Substitutions in a minibinder against GrpE

The target is GrpE from Micromonosporaceae, a heat shock protein and molecular chaperone.

Target sequence: MSDSDNDRSAGGDAIAGALASIDEGLQAFHQRSARREAVIDRLHEENQVLRAGLARTVLQPVLTDLAKLYDGLAQQAERLAGEPGRDADQQLWAGFADDVAMALARYGVDVVTAEPGEPYERGRHVVVGFVDNPDPAAGGTVARTLTAGLVDQETGAIRRPMRVRLFREPAAVLSTGTAG

Starting binder, a 93-residue minibinder: SKVWTVEAELKDTGSKATVVAEQKGKTRLRVTADFDGNEQTVNVDLLEMRPYPLQLGDNEADLFKDYDEDENVAELALWIPAKGLVVELRLDL

The site is a set of strands and loops between target residues Y120 and G180, mixing aromatic and aliphatic side chains with charged ones such as R122, R163, R168 and E169. Residues numbered 120 or above always belong to the target, and all substitutions are in the binder. Every structure and binding outcome here comes from computation, and none has been measured.

1. Problem: In the starting design, E88 on binder strand 8 forms a salt bridge with target R168. What does E88S do? Solution: The variant is predicted to bind more weakly, and the model cannot place it on the target with confidence. Serine is short and uncharged, so the likely cost is the loss of a partner for the arginine.

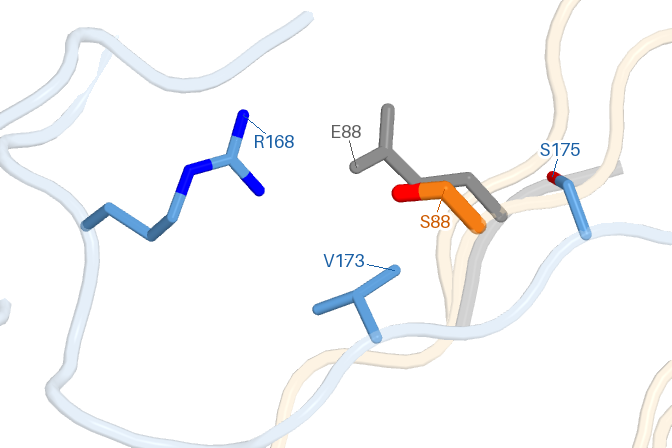
E88S, with the old side chain in gray, the new one in orange, and target R168, V173 and S175 in blue. Only one of the repeated predictions is pictured each time, with dashes for its possible hydrogen bonds; a bond that most other predictions lack is treated as absent in the text.

2. Problem: R90, further along strand 8, makes no consistent contact with the target. How does the charge reversal R90E fare? Solution: Predicted affinity is about the same, and R90 stays. The glutamate finds no partner either, which probably explains why the sign of the charge matters little here.

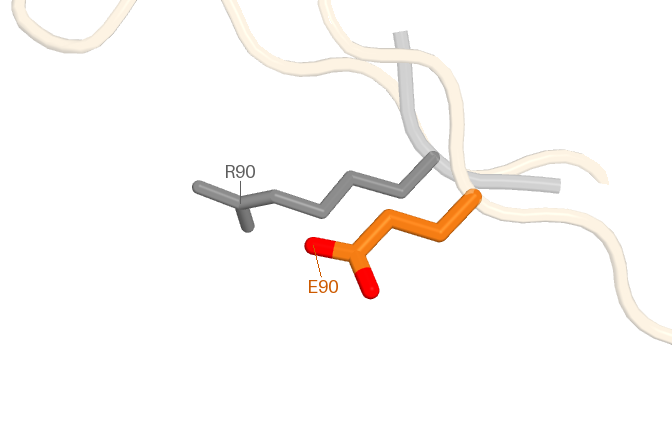
R90E, with no target residue near enough to be drawn.

3. Problem: D66 on strand 6 rests against target V128 and forms a salt bridge with R163. What follows from D66E? Solution: Predicted affinity falls, and no reliable bound arrangement emerges. The charge is unchanged, so the extra methylene may carry the carboxylate out of position for R163 or crowd V128.

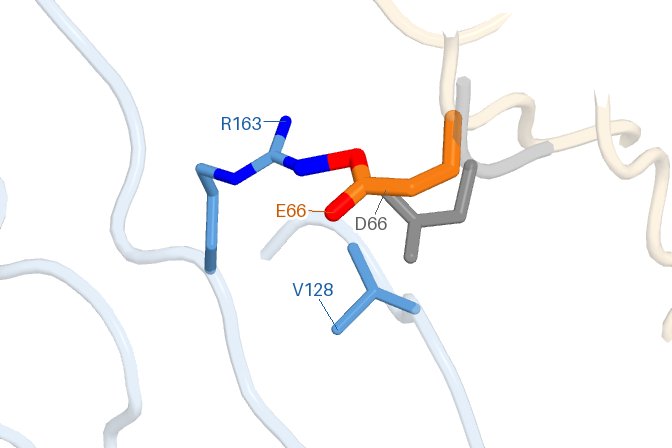
D66E beside target V128 and R163.

4. Problem: K83, in a binder loop, only grazes target A171. What is the effect of K83I? Solution: The variant is predicted to bind about as well as the start and is not kept. Isoleucine makes no lasting contact, so it seems to have no target surface to bury itself against.

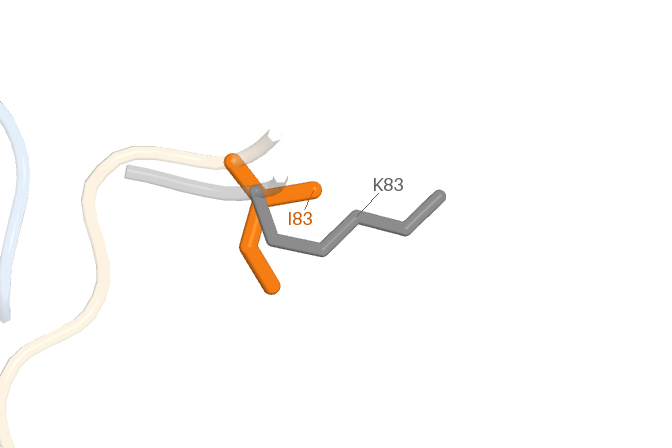
K83I, with no target residue close enough to show.

5. Problem: What happens when E88, the salt-bridge partner of target R168, takes a positive charge in E88K? Solution: Predicted affinity falls sharply, and the binder's placement becomes uncertain. Lysine cannot pair with arginine and probably repels it, which would explain a larger penalty than with neutral serine.

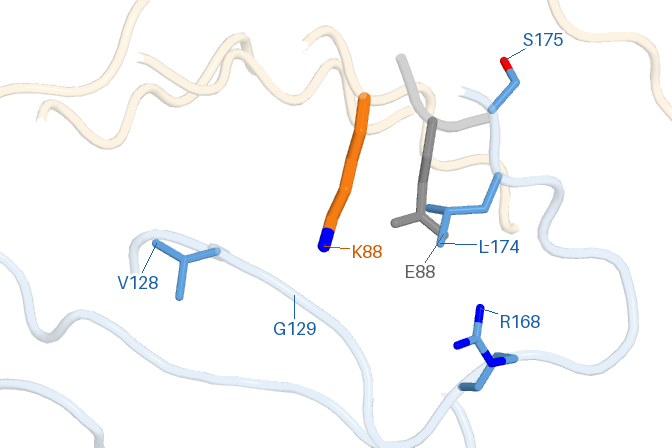
E88K among target V128, G129, R168, L174 and S175.

6. Problem: D62 on strand 6 forms a salt bridge with target R122. How does D62F compare? Solution: It is predicted to bind far more weakly, with no dependable model of the complex. An aromatic ring can stack against arginine, but here it apparently cannot replace the charge pair, and its bulk may add to the cost.

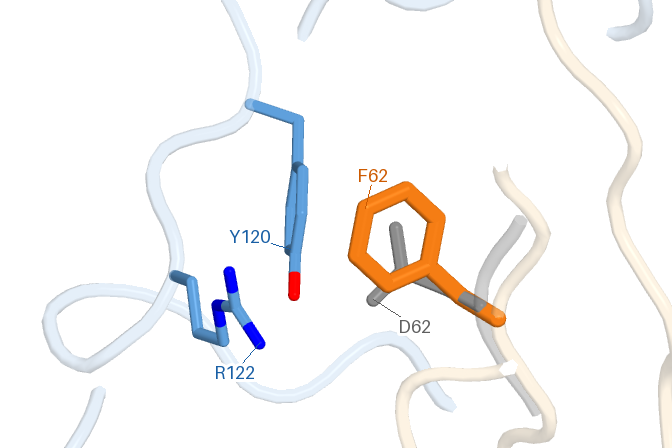
D62F near target Y120 and R122.

7. Problem: The loop residue K11 has no regular target contact in the starting design. What does K11F change? Solution: Predicted affinity hardly moves, so K11 remains. F11 lies against target A172 and forms a backbone-to-backbone hydrogen bond with it. That bond needs no particular side chain, and alanine offers a ring little surface, which may be why nothing is gained.

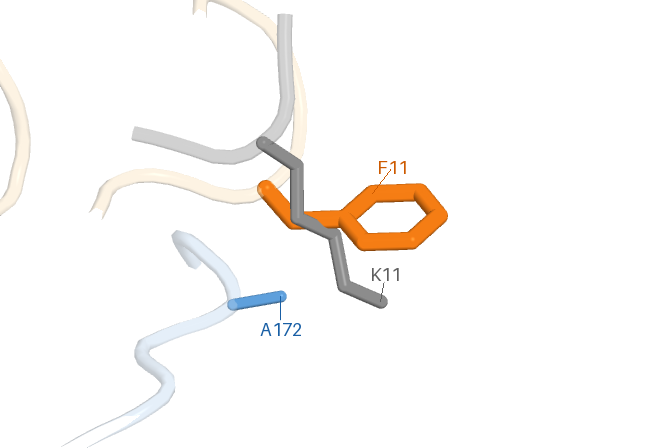
K11F next to target A172.

8. Problem: K65 on strand 6 lightly brushes target V127 and V128. What comes of K65L? Solution: The variant is predicted to bind more weakly and cannot be positioned confidently. Such faint contacts do not explain the result. Neighbors along a strand usually point to opposite sides, so K65 may matter mainly within the binder.

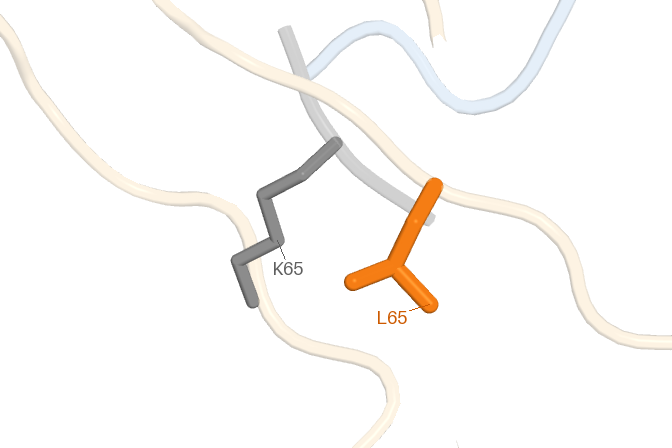
K65L, with no target residue within drawing range.

9. Problem: L85 on strand 8 sits against target V173. How does the design respond to L85E? Solution: Predicted affinity drops steeply, and the model settles on no trustworthy complex. Leucine and valine make a hydrophobic pair, whereas a carboxylate would probably have to shed water here without a compensating charge.

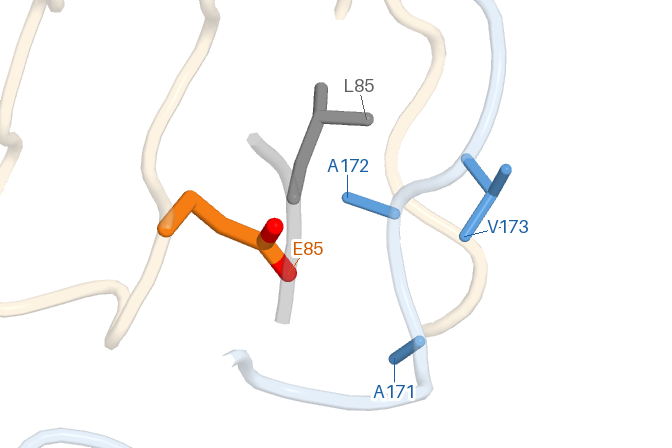
L85E alongside target A171, A172 and V173.

10. Problem: E88Y puts an aromatic side chain in place of the glutamate paired with target R168. What is the result? Solution: Binding is predicted to be weaker, and the bound position is again in doubt. Small, positive and aromatic replacements all fall short, suggesting that the negative charge is what counts.

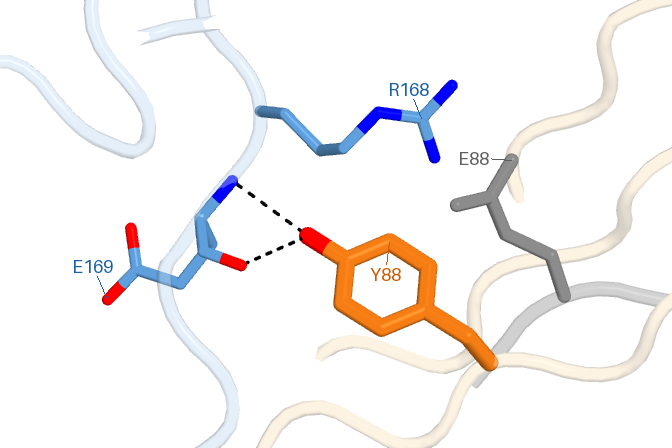
E88Y with target R168 and E169.

11. Problem: P81, in the loop before strand 8, makes only glancing contact with target E169. What does P81L do? Solution: The variant is predicted to bind much more weakly, without a convincing placement. The contact alone does not account for this. Proline restricts the backbone and may hold the turn between the interface residues W79 and L85 in shape.

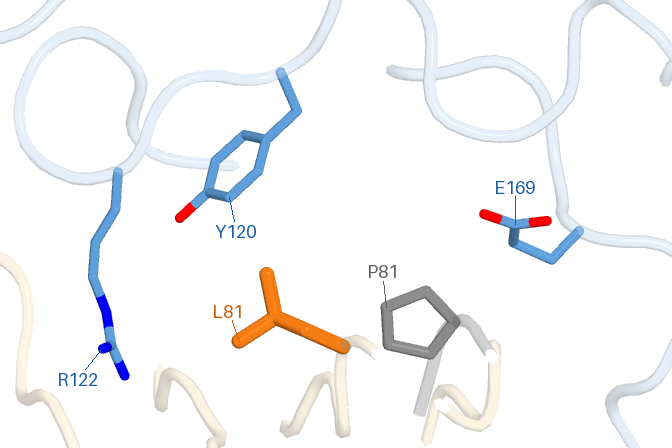
P81L near target Y120, R122 and E169.

12. Problem: The loop residue P51 leans on target R122. How does P51E fare? Solution: Predicted affinity rises, and this variant becomes the best design so far. E51 forms a salt bridge with R122, hydrogen bonds to Y120 and the backbone of V127, and lies against Y120 and V126. The gain probably comes from offering a carboxylate to polar groups that proline cannot bond with.

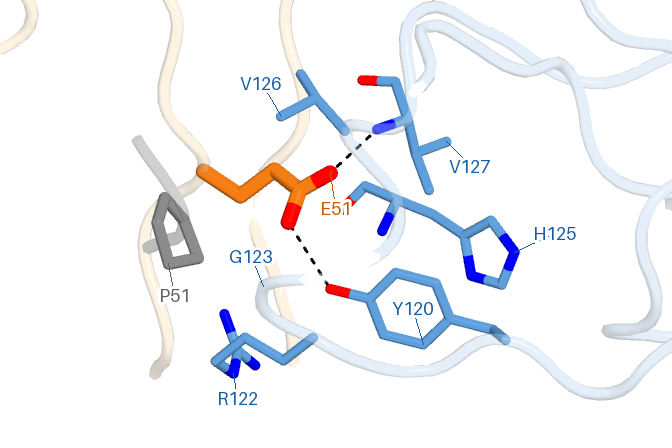
P51E among target Y120, R122, G123, H125, V126 and V127.

13. Problem: With E51 in place, L10 on strand 1 skims target A171, A172 and V173. What is the effect of L10M? Solution: Predicted affinity is essentially unchanged, and L10 stays. M10 holds no steady contact, and the backbone hydrogen bond between binder V3 and target G180 disappears. Both contacts appear to be peripheral.

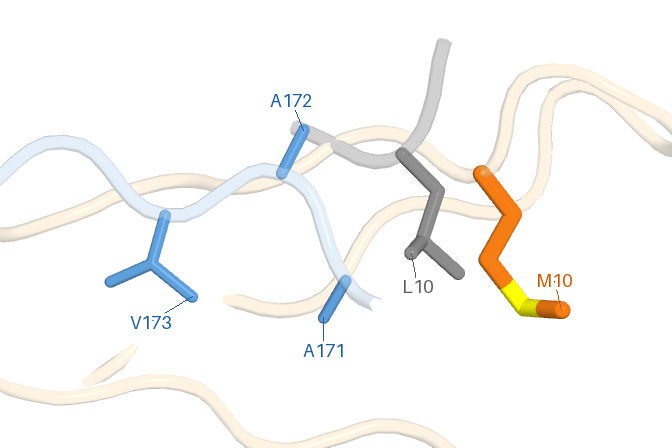
L10M by target A171, A172 and V173.

14. Problem: G84 on strand 8 is in marginal contact with target E169, P170 and A171. What follows from G84K? Solution: The variant is predicted to bind more tightly and is now the best design so far, carrying E51 and K84. Lysine lies against E169, while binder W79 loses its packing against that residue. Added surface and a positive charge near the glutamate may both help, although no salt bridge is seen.

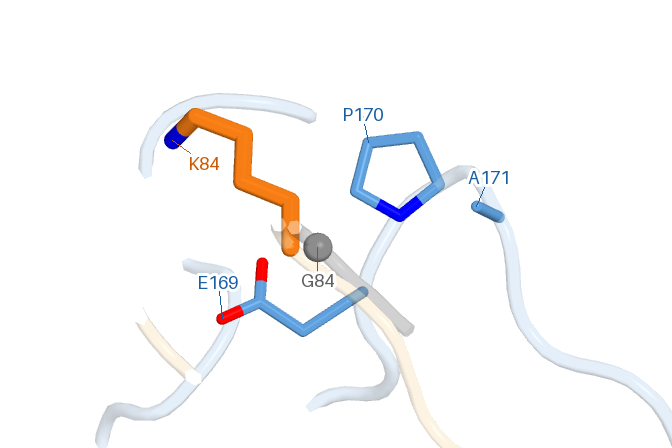
G84K beside target E169, P170 and A171.

15. Problem: In the model of the design with K84, the only steady contact of E51 is its hydrogen bond to target Y120. What does shortening it, E51D, do? Solution: Predicted affinity rises, making the design with D51 and K84 the best so far. D51 keeps the Y120 bond, touches V126 and hydrogen bonds to the backbone of V127, while binder F64 gains contact with target L166. The shorter, less flexible side chain plausibly holds its carboxylate in place better and lets the surfaces sit closer.

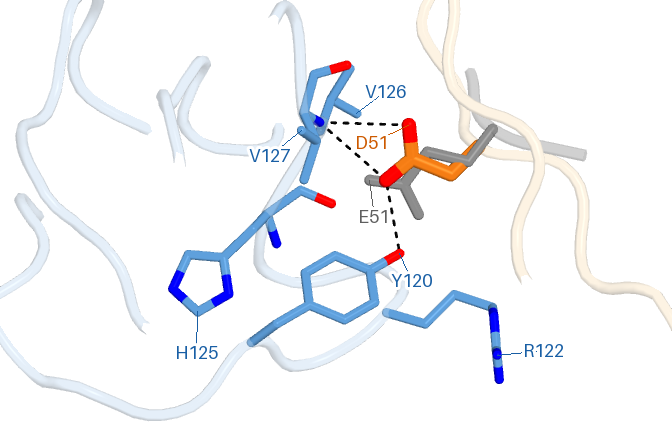
E51D with target Y120, R122, H125, V126 and V127.

16. Problem: R50, the loop neighbor of D51, just reaches target V126. How does R50P compare? Solution: It is predicted to bind far more weakly and is set aside. P50 makes no regular contact, D51 loses its hold on V126 and the V127 backbone, and F64 parts from L166. Proline probably bends the loop in a way that displaces D51.

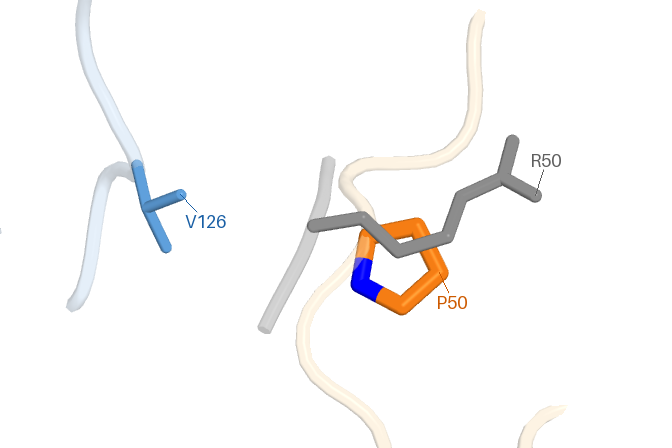
R50P next to target V126.

17. Problem: T18 on strand 2 has no persistent contact with the target. What comes of T18K? Solution: Predicted affinity stays level, and T18 is retained. Lysine does not engage the target either, so this position seems to lie outside the interface.

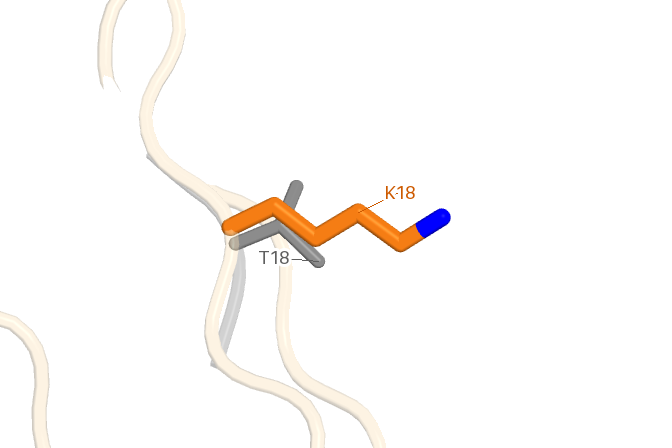
T18K, with no target residue near enough to appear.

18. Problem: In the best design so far, K11 forms a backbone hydrogen bond with target A172 and lies along A172, V173 and L174. What does K11P change? Solution: The variant is predicted to bind about equally well and is not adopted. Proline, which has no backbone NH, keeps none of these contacts, while binder E88 gains one with L174. As with phenylalanine, the result suggests that this position contributes little overall.

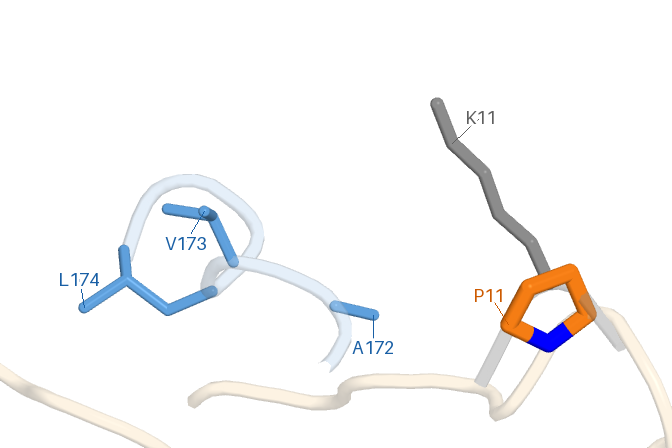
K11P beside target A172, V173 and L174.

The best design overall differs from the start by P51D, reached through glutamate, and G84K. It is predicted to bind far more tightly than the starting binder, and its interface is modelled with confidence.

Final binder: SKVWTVEAELKDTGSKATVVAEQKGKTRLRVTADFDGNEQTVNVDLLEMRDYPLQLGDNEADLFKDYDEDENVAELALWIPAKKLVVELRLDL

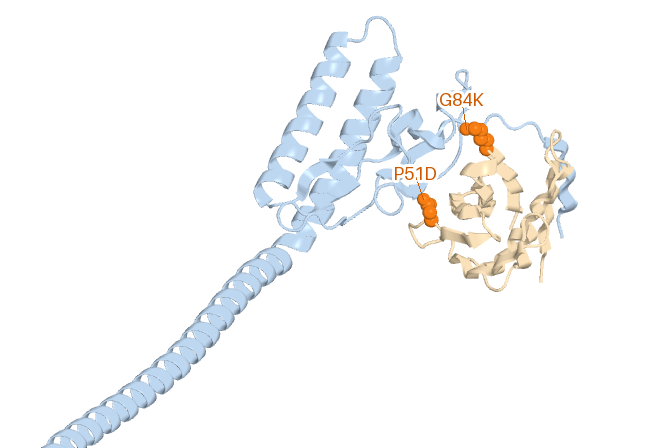
The final complex, with the target in pale blue, the binder in pale orange and the side chains that differ from the start as orange spheres.

What does this target want from a binder? The predictions favor acidic side chains facing its arginines: D62 for R122, D66 for R163 and E88 for R168. Length matters as well as charge, since aspartate does better than glutamate at both 66 and 51. At 51 the short carboxylate bonds to target Y120 and the V127 backbone. Position 84 favors lysine over glycine, and in the final model K84 rests on target E169 and P170 and shares a backbone hydrogen bond with A171.

The predictions also favor hydrophobic L85 against target V173. Binder F64, W79 and V86 cover the patch around target F130, with W79 again lying against E169 in the final model. Binder V3, T5, E7 and E9 pair through the backbone with target G180, T178, T176 and L174. These positions form much of the modelled interface, though their preferences are untested.

The changes to avoid, going by the predictions, are removing or reversing the acidic charges, putting a charge at 85, placing proline at 50, and replacing K65 or P81 with leucine, even though those two hardly touch the target. The substitutions tried at 10, 11, 18, 83 and 90 make little difference to predicted affinity.